Interviewer: The target is a cyclophilin-like domain-containing protein from Actinomycetes, possibly just one domain of it, with this sequence: MHDTPIHLIIGDDIVGATVWDTPTGRDLLDRLPVTLTFADFGGQEKVARLDGGLTMEGMPSGDDPEVGDLGYYAPNGVVVLYTGEVGFWNGIARIGRMEGDLSVITEHHDDFTVTIERAG

The starting design is a 69-residue minibinder: RLSPRLRRKFEALAKRFPPLDERSLTIEGIEAISEQYSDPEERRRARRFRREFLDEEMQERLEEIEAAQ

Structure prediction before any mutation:
Amino acid sequence: MHDTPIHLIIGDDIVGATVWDTPTGRDLLDRLPVTLTFADFGGQEKVARLDGGLTMEGMPSGDDPEVGDLGYYAPNGVVVLYTGEVGFWNGIARIGRMEGDLSVITEHHDDFTVTIERAG
Amino acid sequence: RLSPRLRRKFEALAKRFPPLDERSLTIEGIEAISEQYSDPEERRRARRFRREFLDEEMQERLEEIEAAQ
Repeated sequence: MHDTPIHLIIGDDIVGATVWDTPTGRDLLDRLPVTLTFADFGGQEKVARLDGGLTMEGMPSGDDPEVGDLGYYAPNGVVVLYTGEVGFWNGIARIGRMEGDLSVITEHHDDFTVTIERAG
Repeated sequence: RLSPRLRRKFEALAKRFPPLDERSLTIEGIEAISEQYSDPEERRRARRFRREFLDEEMQERLEEIEAAQ
């Protein structure tokens, strides 16, 4: 199948993103819409716990995400918005990519709520 | 700004990875740990230690957020 457009709704702002057709990405799509509280972690990622977690079956054991990626870090069961370089780590799944100006996300230094839904 | 639990874990592990100190527990400090060791096995252990510690710190932060909701 193909990539699926989604929206990250943050207050009055909307950040477009794409979820790729991977096992973990498809599992995330089956959970939408969802509202999660994201926290900054180390200035390089925003993380939010997703109840029940996502499957990693069929994914590489780890990955090296790029800035702007949407990911999942299985050891902590978190959806991740990558805002900086983190390097390769076992347990990281790359599942999509945020589009456009990420300042809406990078400007949050405190916790913030995101509603994630399919676009359309 | 370590919780008492993480401080105890750090102290238990510091015996295996001197010269760790509290400043080494920032992201910058922990990333520099591997540069302090020339032995590849020690660098791999230091890198694994960094990730395990950061995973526990993240989990504590997430629990704080959930408790505040």

How does it sit on the target?

Designer: The prediction finds no placement it can trust, so I cannot assign it any contacts. Every structure and outcome here is computed by structure prediction, and none is measured. Each candidate is compared with the parent sequence, meaning the best design so far.

Interviewer: The first candidate is Glu57→Val/Ile65→Arg, in the binder's third helix. How does it fare?

Designer: It comes out behind in the prediction. An acid becomes hydrophobic and a hydrophobic residue becomes basic, making the helix more positive. Neither design is reliably placed, so contacts cannot explain the result.

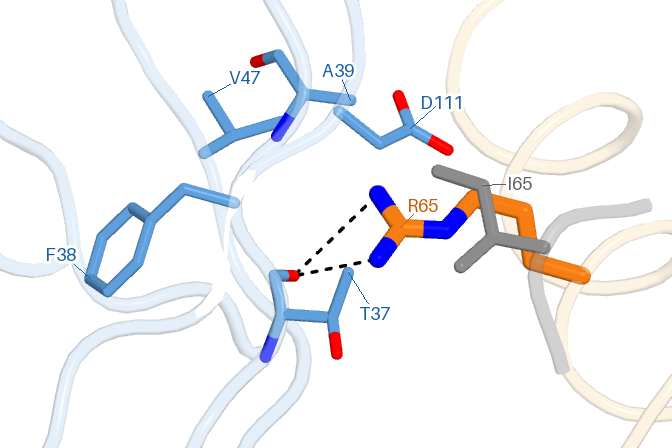
Ile65→Arg is shown with the old side chain in gray, the new one in orange, and target residues including Thr37, Val47 and Asp111 in blue. Dashes in these pictures mark polar contacts in a single prediction; the text follows the consensus of the predictions, so the two can differ.

Interviewer: What about Arg51→Tyr, in the same helix?

Designer: That is predicted to diminish binding. A flexible, positive side chain gives way to a neutral aromatic ring. As a single replacement, it shows a preference for arginine over tyrosine here, though it identifies no partner on the target.

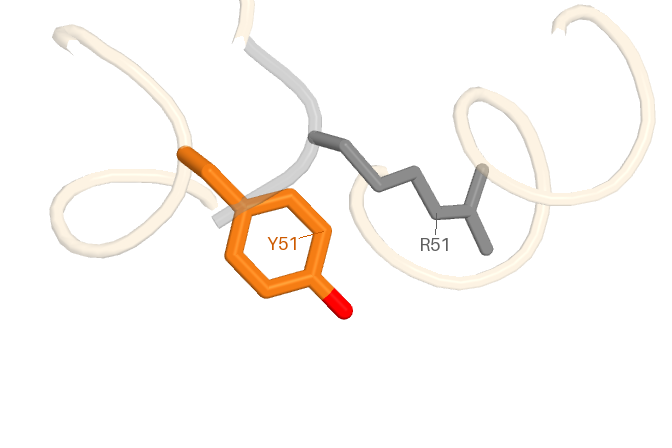
Arg51→Tyr is shown with the old binder laid onto the new pose.

Interviewer: And Glu57→Asp?

Designer: The modelled interaction gets weaker. Aspartate keeps the charge but is shorter and generally less comfortable in a helix. Either property could matter, but the binder's position remains uncertain.

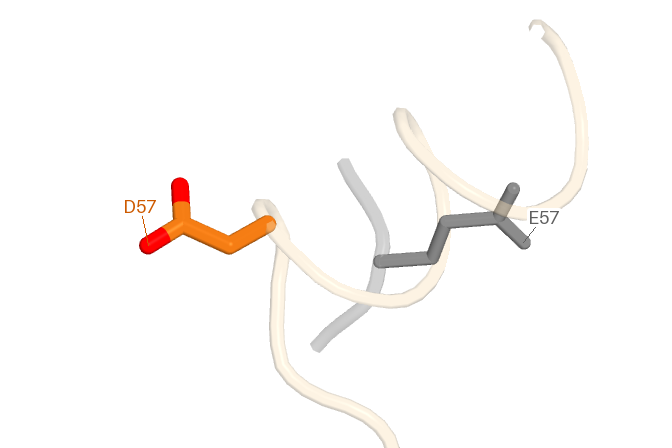
Glu57→Asp appears with the earlier binder superimposed on the new pose.

Interviewer: What does Arg51→Leu/Glu63→Tyr do to that helix?

Designer: The pair comes out behind in the prediction. Two charged residues become more hydrophobic, which generally pays when they can be buried. There is no dependable placement to show such burial.

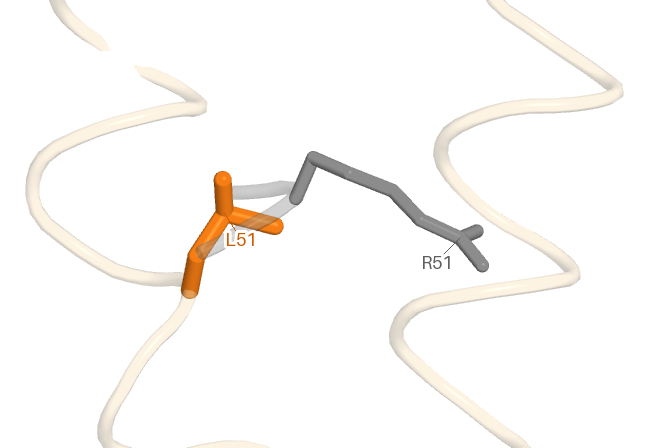
Arg51→Leu is drawn with the old binder aligned to the new pose.

Interviewer: How about Leu54→Val/Met58→Ser, about a turn apart?

Designer: Predicted binding diminishes. Both side chains shrink, offering less surface for packing, and both new residues favor helices less. That is general chemistry, since neither design supplies trustworthy contacts.

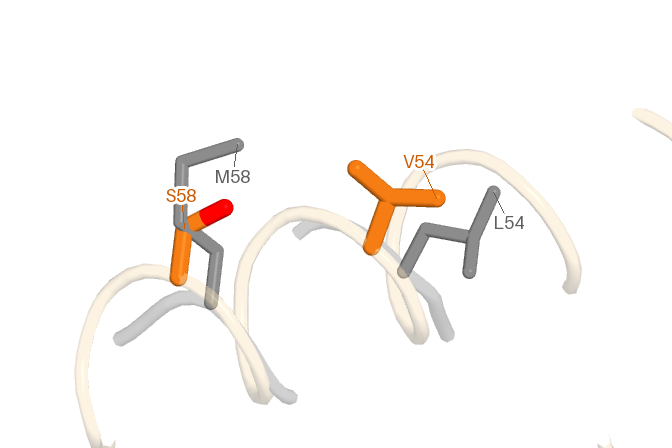
Leu54→Val and Met58→Ser are shown with the old binder overlaid on the new pose.

Interviewer: And Met58→Leu/Glu66→Lys?

Designer: This weakens the modelled interaction. Leucine keeps position 58 hydrophobic but adds a branch, while lysine reverses a charge near the end of the third helix. I cannot separate their effects.

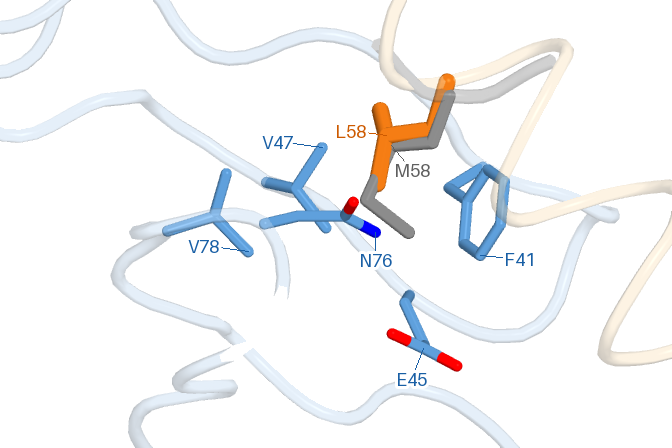
Met58→Leu is shown with target residues including Phe41, Val47 and Val78.

Interviewer: Earlier in that helix, what happens with Arg47→Leu?

Designer: It falls behind the parent sequence in the prediction. Leucine suits a helix but lacks arginine's charge, reach and side-chain hydrogen bonding. With the docking unresolved, I cannot say which loss matters.

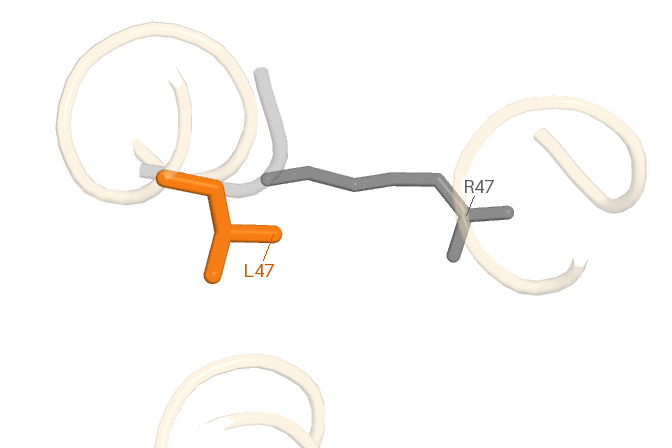
Arg47→Leu appears with the old binder fitted onto the new pose.

Interviewer: Toward the other end, Leu62→Tyr/Glu66→Thr?

Designer: The combination is predicted to diminish binding. It introduces a larger ring at 62 and trades an acid for a short, branched, neutral residue at 66. No reliable contacts emerge to explain it.

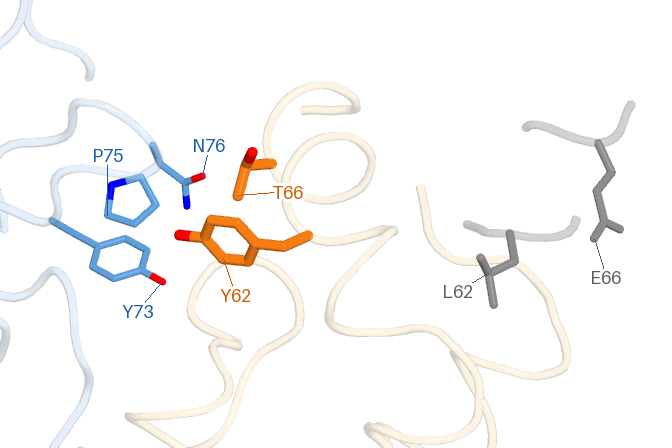
Leu62→Tyr/Glu66→Thr is shown near target Tyr73, Pro75 and Asn76, with the old binder laid onto the new pose.

Interviewer: What about Gln59→Trp/Ile65→Gln?

Designer: The modelled interaction is weaker. The third helix gains a bulky aromatic group at one site and turns polar at another, and the binder still has no settled position.

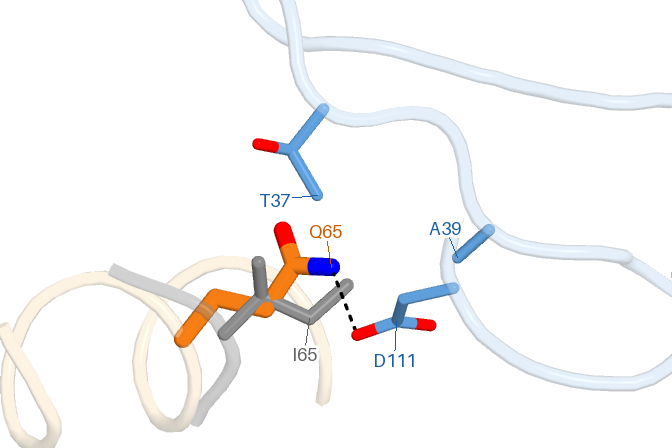
Ile65→Gln is drawn with target Thr37, Ala39 and Asp111.

Interviewer: And Asp55→Leu, in the middle of the helix?

Designer: Leucine comes out behind in the prediction. It generally forms helices more readily than aspartate, so helix preference alone does not account for this. The acidic group may be useful, but that is an inference.

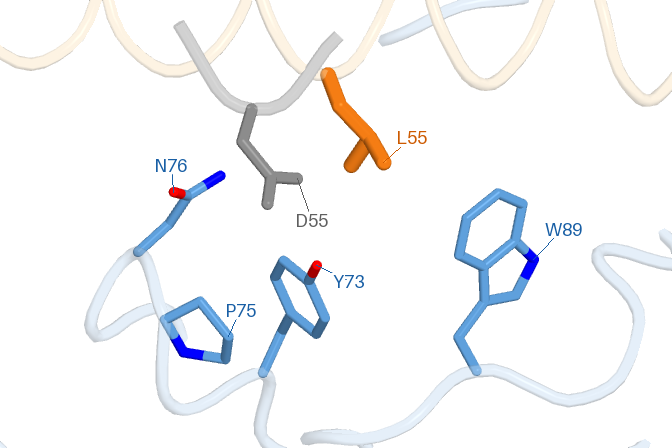
Asp55→Leu is shown with target Tyr73, Pro75, Asn76 and Trp89.

Interviewer: How does Arg61→Ile do?

Designer: It is expected to diminish binding. A long, positive side chain on the third helix becomes compact and hydrophobic, with no credible pose to reveal the consequence. The starting design remains the parent sequence.

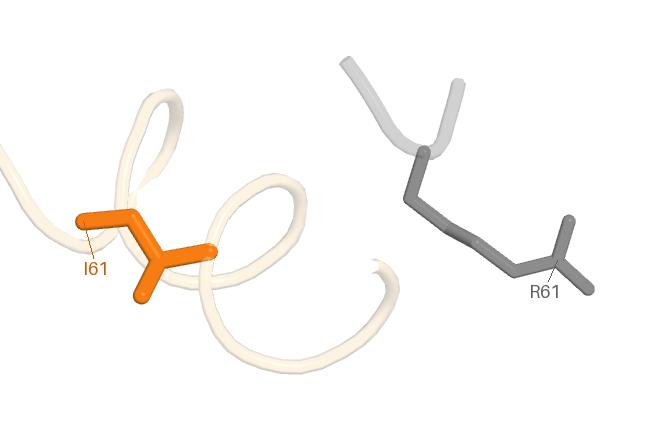
Arg61→Ile appears with the old binder superimposed on the new pose.

Interviewer: What about Leu54→Ala/Gln59→Glu, in the same helix?

Designer: The modelled interaction gets far stronger, and the binder now takes a confident position. Its Glu59 forms a salt bridge with target Arg49 and a hydrogen bond with target Asn76. Its Ala54 only grazes target Phe41.

Glutamate is nearly the same shape as glutamine, but its negative charge complements arginine, so it plausibly helps locate the helix. The replacements arrive together, however, and neither can take sole credit. Both enter the parent sequence.

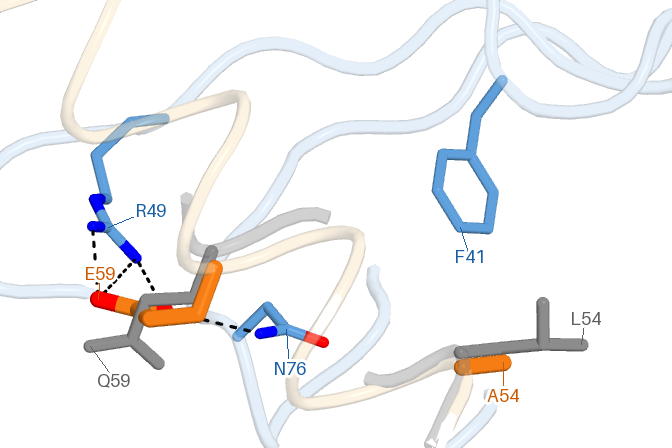
Leu54→Ala/Gln59→Glu is shown with target Phe41, Arg49 and Asn76.

Interviewer: Glu28→Ser/Ser38→Thr/Phe49→Lys changes the second helix, a loop and the third helix, respectively. What follows?

Designer: This candidate comes out ahead in the prediction, and all three replacements carry forward. Binder Glu28 has no consistent partner, whereas Ser28 hydrogen-bonds to target Gln44 through both backbone and side chain. Nearby, binder Thr26 now rests against target Gly42, and binder Ile27 against target Val86 and Trp89.

A short polar residue may let this region approach more closely. Positions 38 and 49 make no lasting target contact before or after, though they could contribute indirectly.

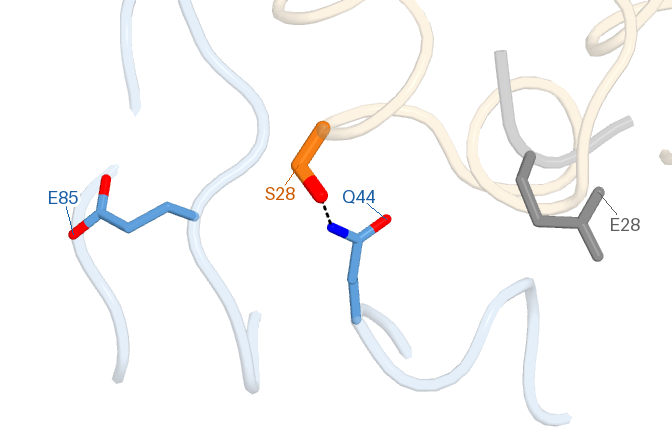
Glu28→Ser is shown with target Gln44 and Glu85, with the old binder laid onto the new pose.

Interviewer: Next door in the second helix, what does Ile27→Ala do?

Designer: It is predicted to boost binding and is kept. Isoleucine lies against target Phe41, Val86 and Trp89, with its backbone hydrogen-bonded to target Gln44. Alanine retains all of that except the Phe41 contact.

Elsewhere, binder Ala54 loses its packing against Phe41, and binder Glu66 ends up near the similarly charged target Asp51. The contacts therefore don't explain the gain. One possibility is that a small side chain lets the backbone sit more comfortably.

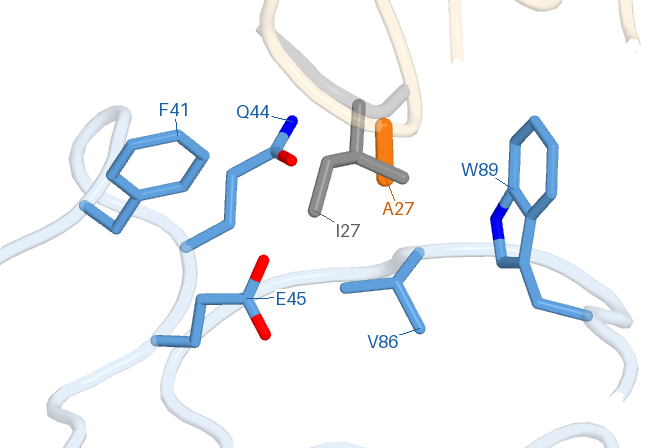
Ile27→Ala is drawn with target Phe41, Gln44, Glu45, Val86 and Trp89.

Interviewer: And Glu31→Asn, a turn farther along?

Designer: The modelled interaction strengthens. Glutamate merely brushes target Trp89, while asparagine packs against it and hydrogen-bonds to the backbone of target Val86. Binder Thr26 also gains a hydrogen bond to target Gln44. A shorter, neutral amide can donate hydrogen bonds and may be easier to accommodate beside an aromatic ring. Asn31 joins the parent sequence.

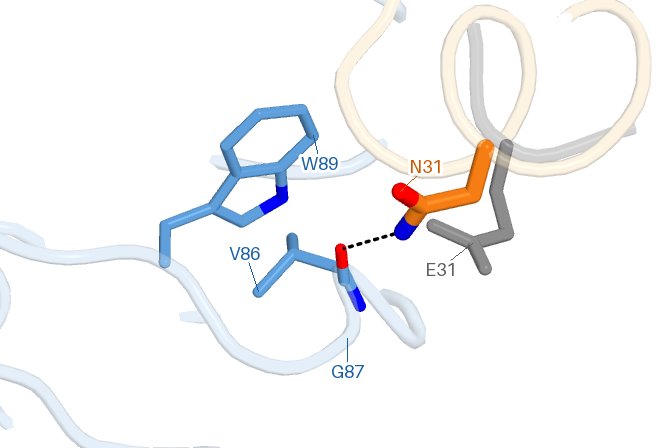
Glu31→Asn is shown with target Val86, Gly87 and Trp89.

Interviewer: What happens with Ala27→Phe?

Designer: It comes out far behind in the prediction, so alanine stays. The ring keeps contact with target Val86 and Trp89 and also reaches target Glu45 and Tyr73, but the backbone hydrogen bond to target Gln44 disappears. I infer that its bulk displaces the backbone, which fits alanine also being preferred to isoleucine. Touching more of the target need not mean fitting it better.

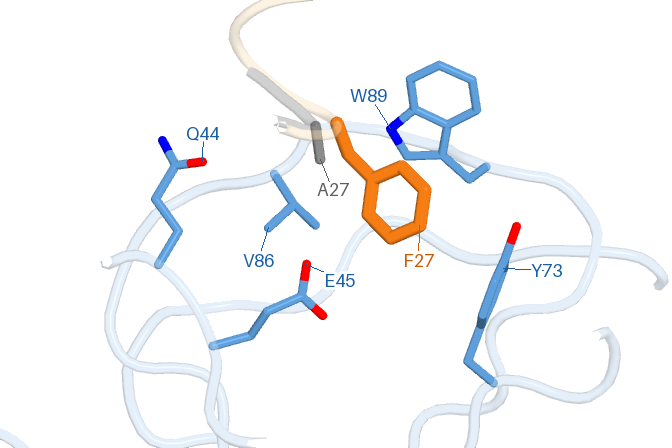
Ala27→Phe appears with target Gln44, Glu45, Tyr73, Val86 and Trp89.

Interviewer: Back on the third helix, how about Ala54→Leu/Glu57→Ile?

Designer: Together they are predicted to boost binding, and both are retained. Ala54 hardly reaches target Phe41, whereas leucine packs against it. Glu57 already lies against that ring, and isoleucine keeps the contact with a wholly hydrophobic side chain. Binder Met58 also gains contact with target Val78.

The pair probably gives Phe41 a better hydrophobic surround, though their shares are unknown. The return of the original leucine also suggests, without proving it, that Glu59 drives the earlier gain from Leu54→Ala/Gln59→Glu.

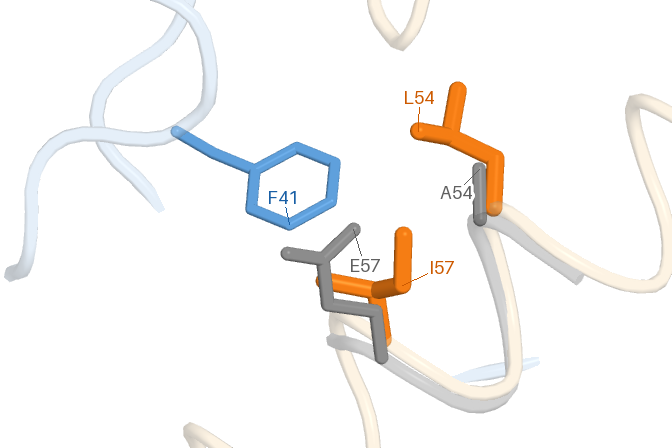
Ala54→Leu/Glu57→Ile is shown with target Phe41.

Interviewer: And Ala27→Ser, in the second helix?

Designer: Predicted binding is essentially unchanged, and the parent sequence keeps alanine. Serine preserves the backbone hydrogen bond to target Gln44 and the packing against target Val86. It adds a hydrogen bond to target Glu45 but loses contact with target Trp89. Those changes may cancel, and across the residues tried here, small size seems to matter most.

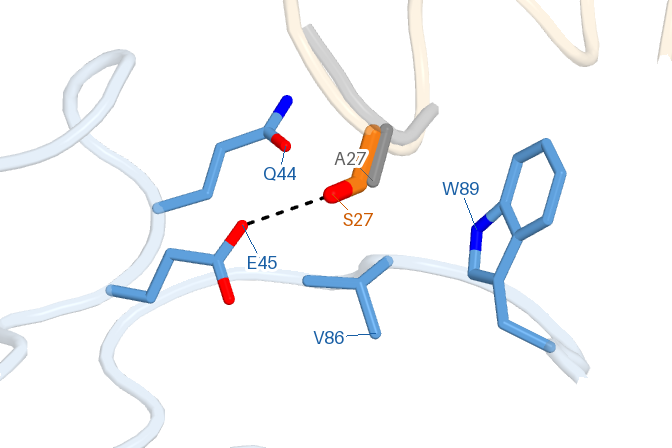
Ala27→Ser is drawn with target Gln44, Glu45, Val86 and Trp89.

Interviewer: Which design is best overall?

Designer: The one carrying Ile27→Ala/Glu28→Ser/Glu31→Asn/Ser38→Thr/Phe49→Lys/Glu57→Ile/Gln59→Glu. It comes out far ahead of the start in the prediction, with a confidently modelled interface. Its sequence is: RLSPRLRRKFEALAKRFPPLDERSLTASGINAISEQYTDPEERRRARRKRREFLDEIMEERLEEIEAAQ

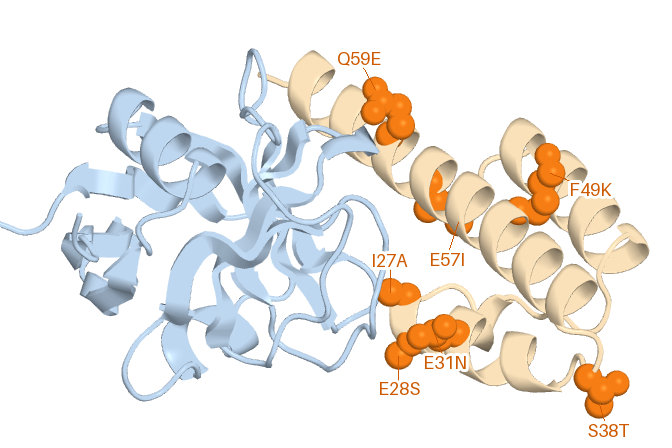
The whole final complex is shown with the target in pale blue, the binder in pale orange and side chains that differ from the start as orange spheres.

Interviewer: So what does this target want from a binder?

Designer: The predictions favor a third helix with a hydrophobic face. Binder Leu54, Ile57 and Met58 gather around target Phe41, with Met58 also reaching target Val47 and Val78. Binder Leu62 meets Val78 too, and binder Ile65 lies against target Thr37.

Around that face, they favor matched polar groups. The binder's acidic Glu59 and Glu66 pair with target Arg49, and its Arg61 with target Asp111. Binder Arg51 and Asp55 hydrogen-bond to target Tyr73, and binder Arg47 to the backbone of target Phe88.

In and just before the second helix, they favor compact side chains: Thr26 and Ser28 to hydrogen-bond with target Gln44, alanine or serine at 27, and a neutral Asn31 joining Ile30 against target Trp89.

They argue against bulk at binder position 27, especially phenylalanine. They also disfavor the hydrophobic or aromatic replacements tried at binder Arg47, Arg51, Asp55 and Arg61, although those comparisons involve uncertain poses. Overall, the predictions favor hydrophobic packing around target Phe41, complementary charges beside it, and small residues where the binder's backbone meets target Gln44.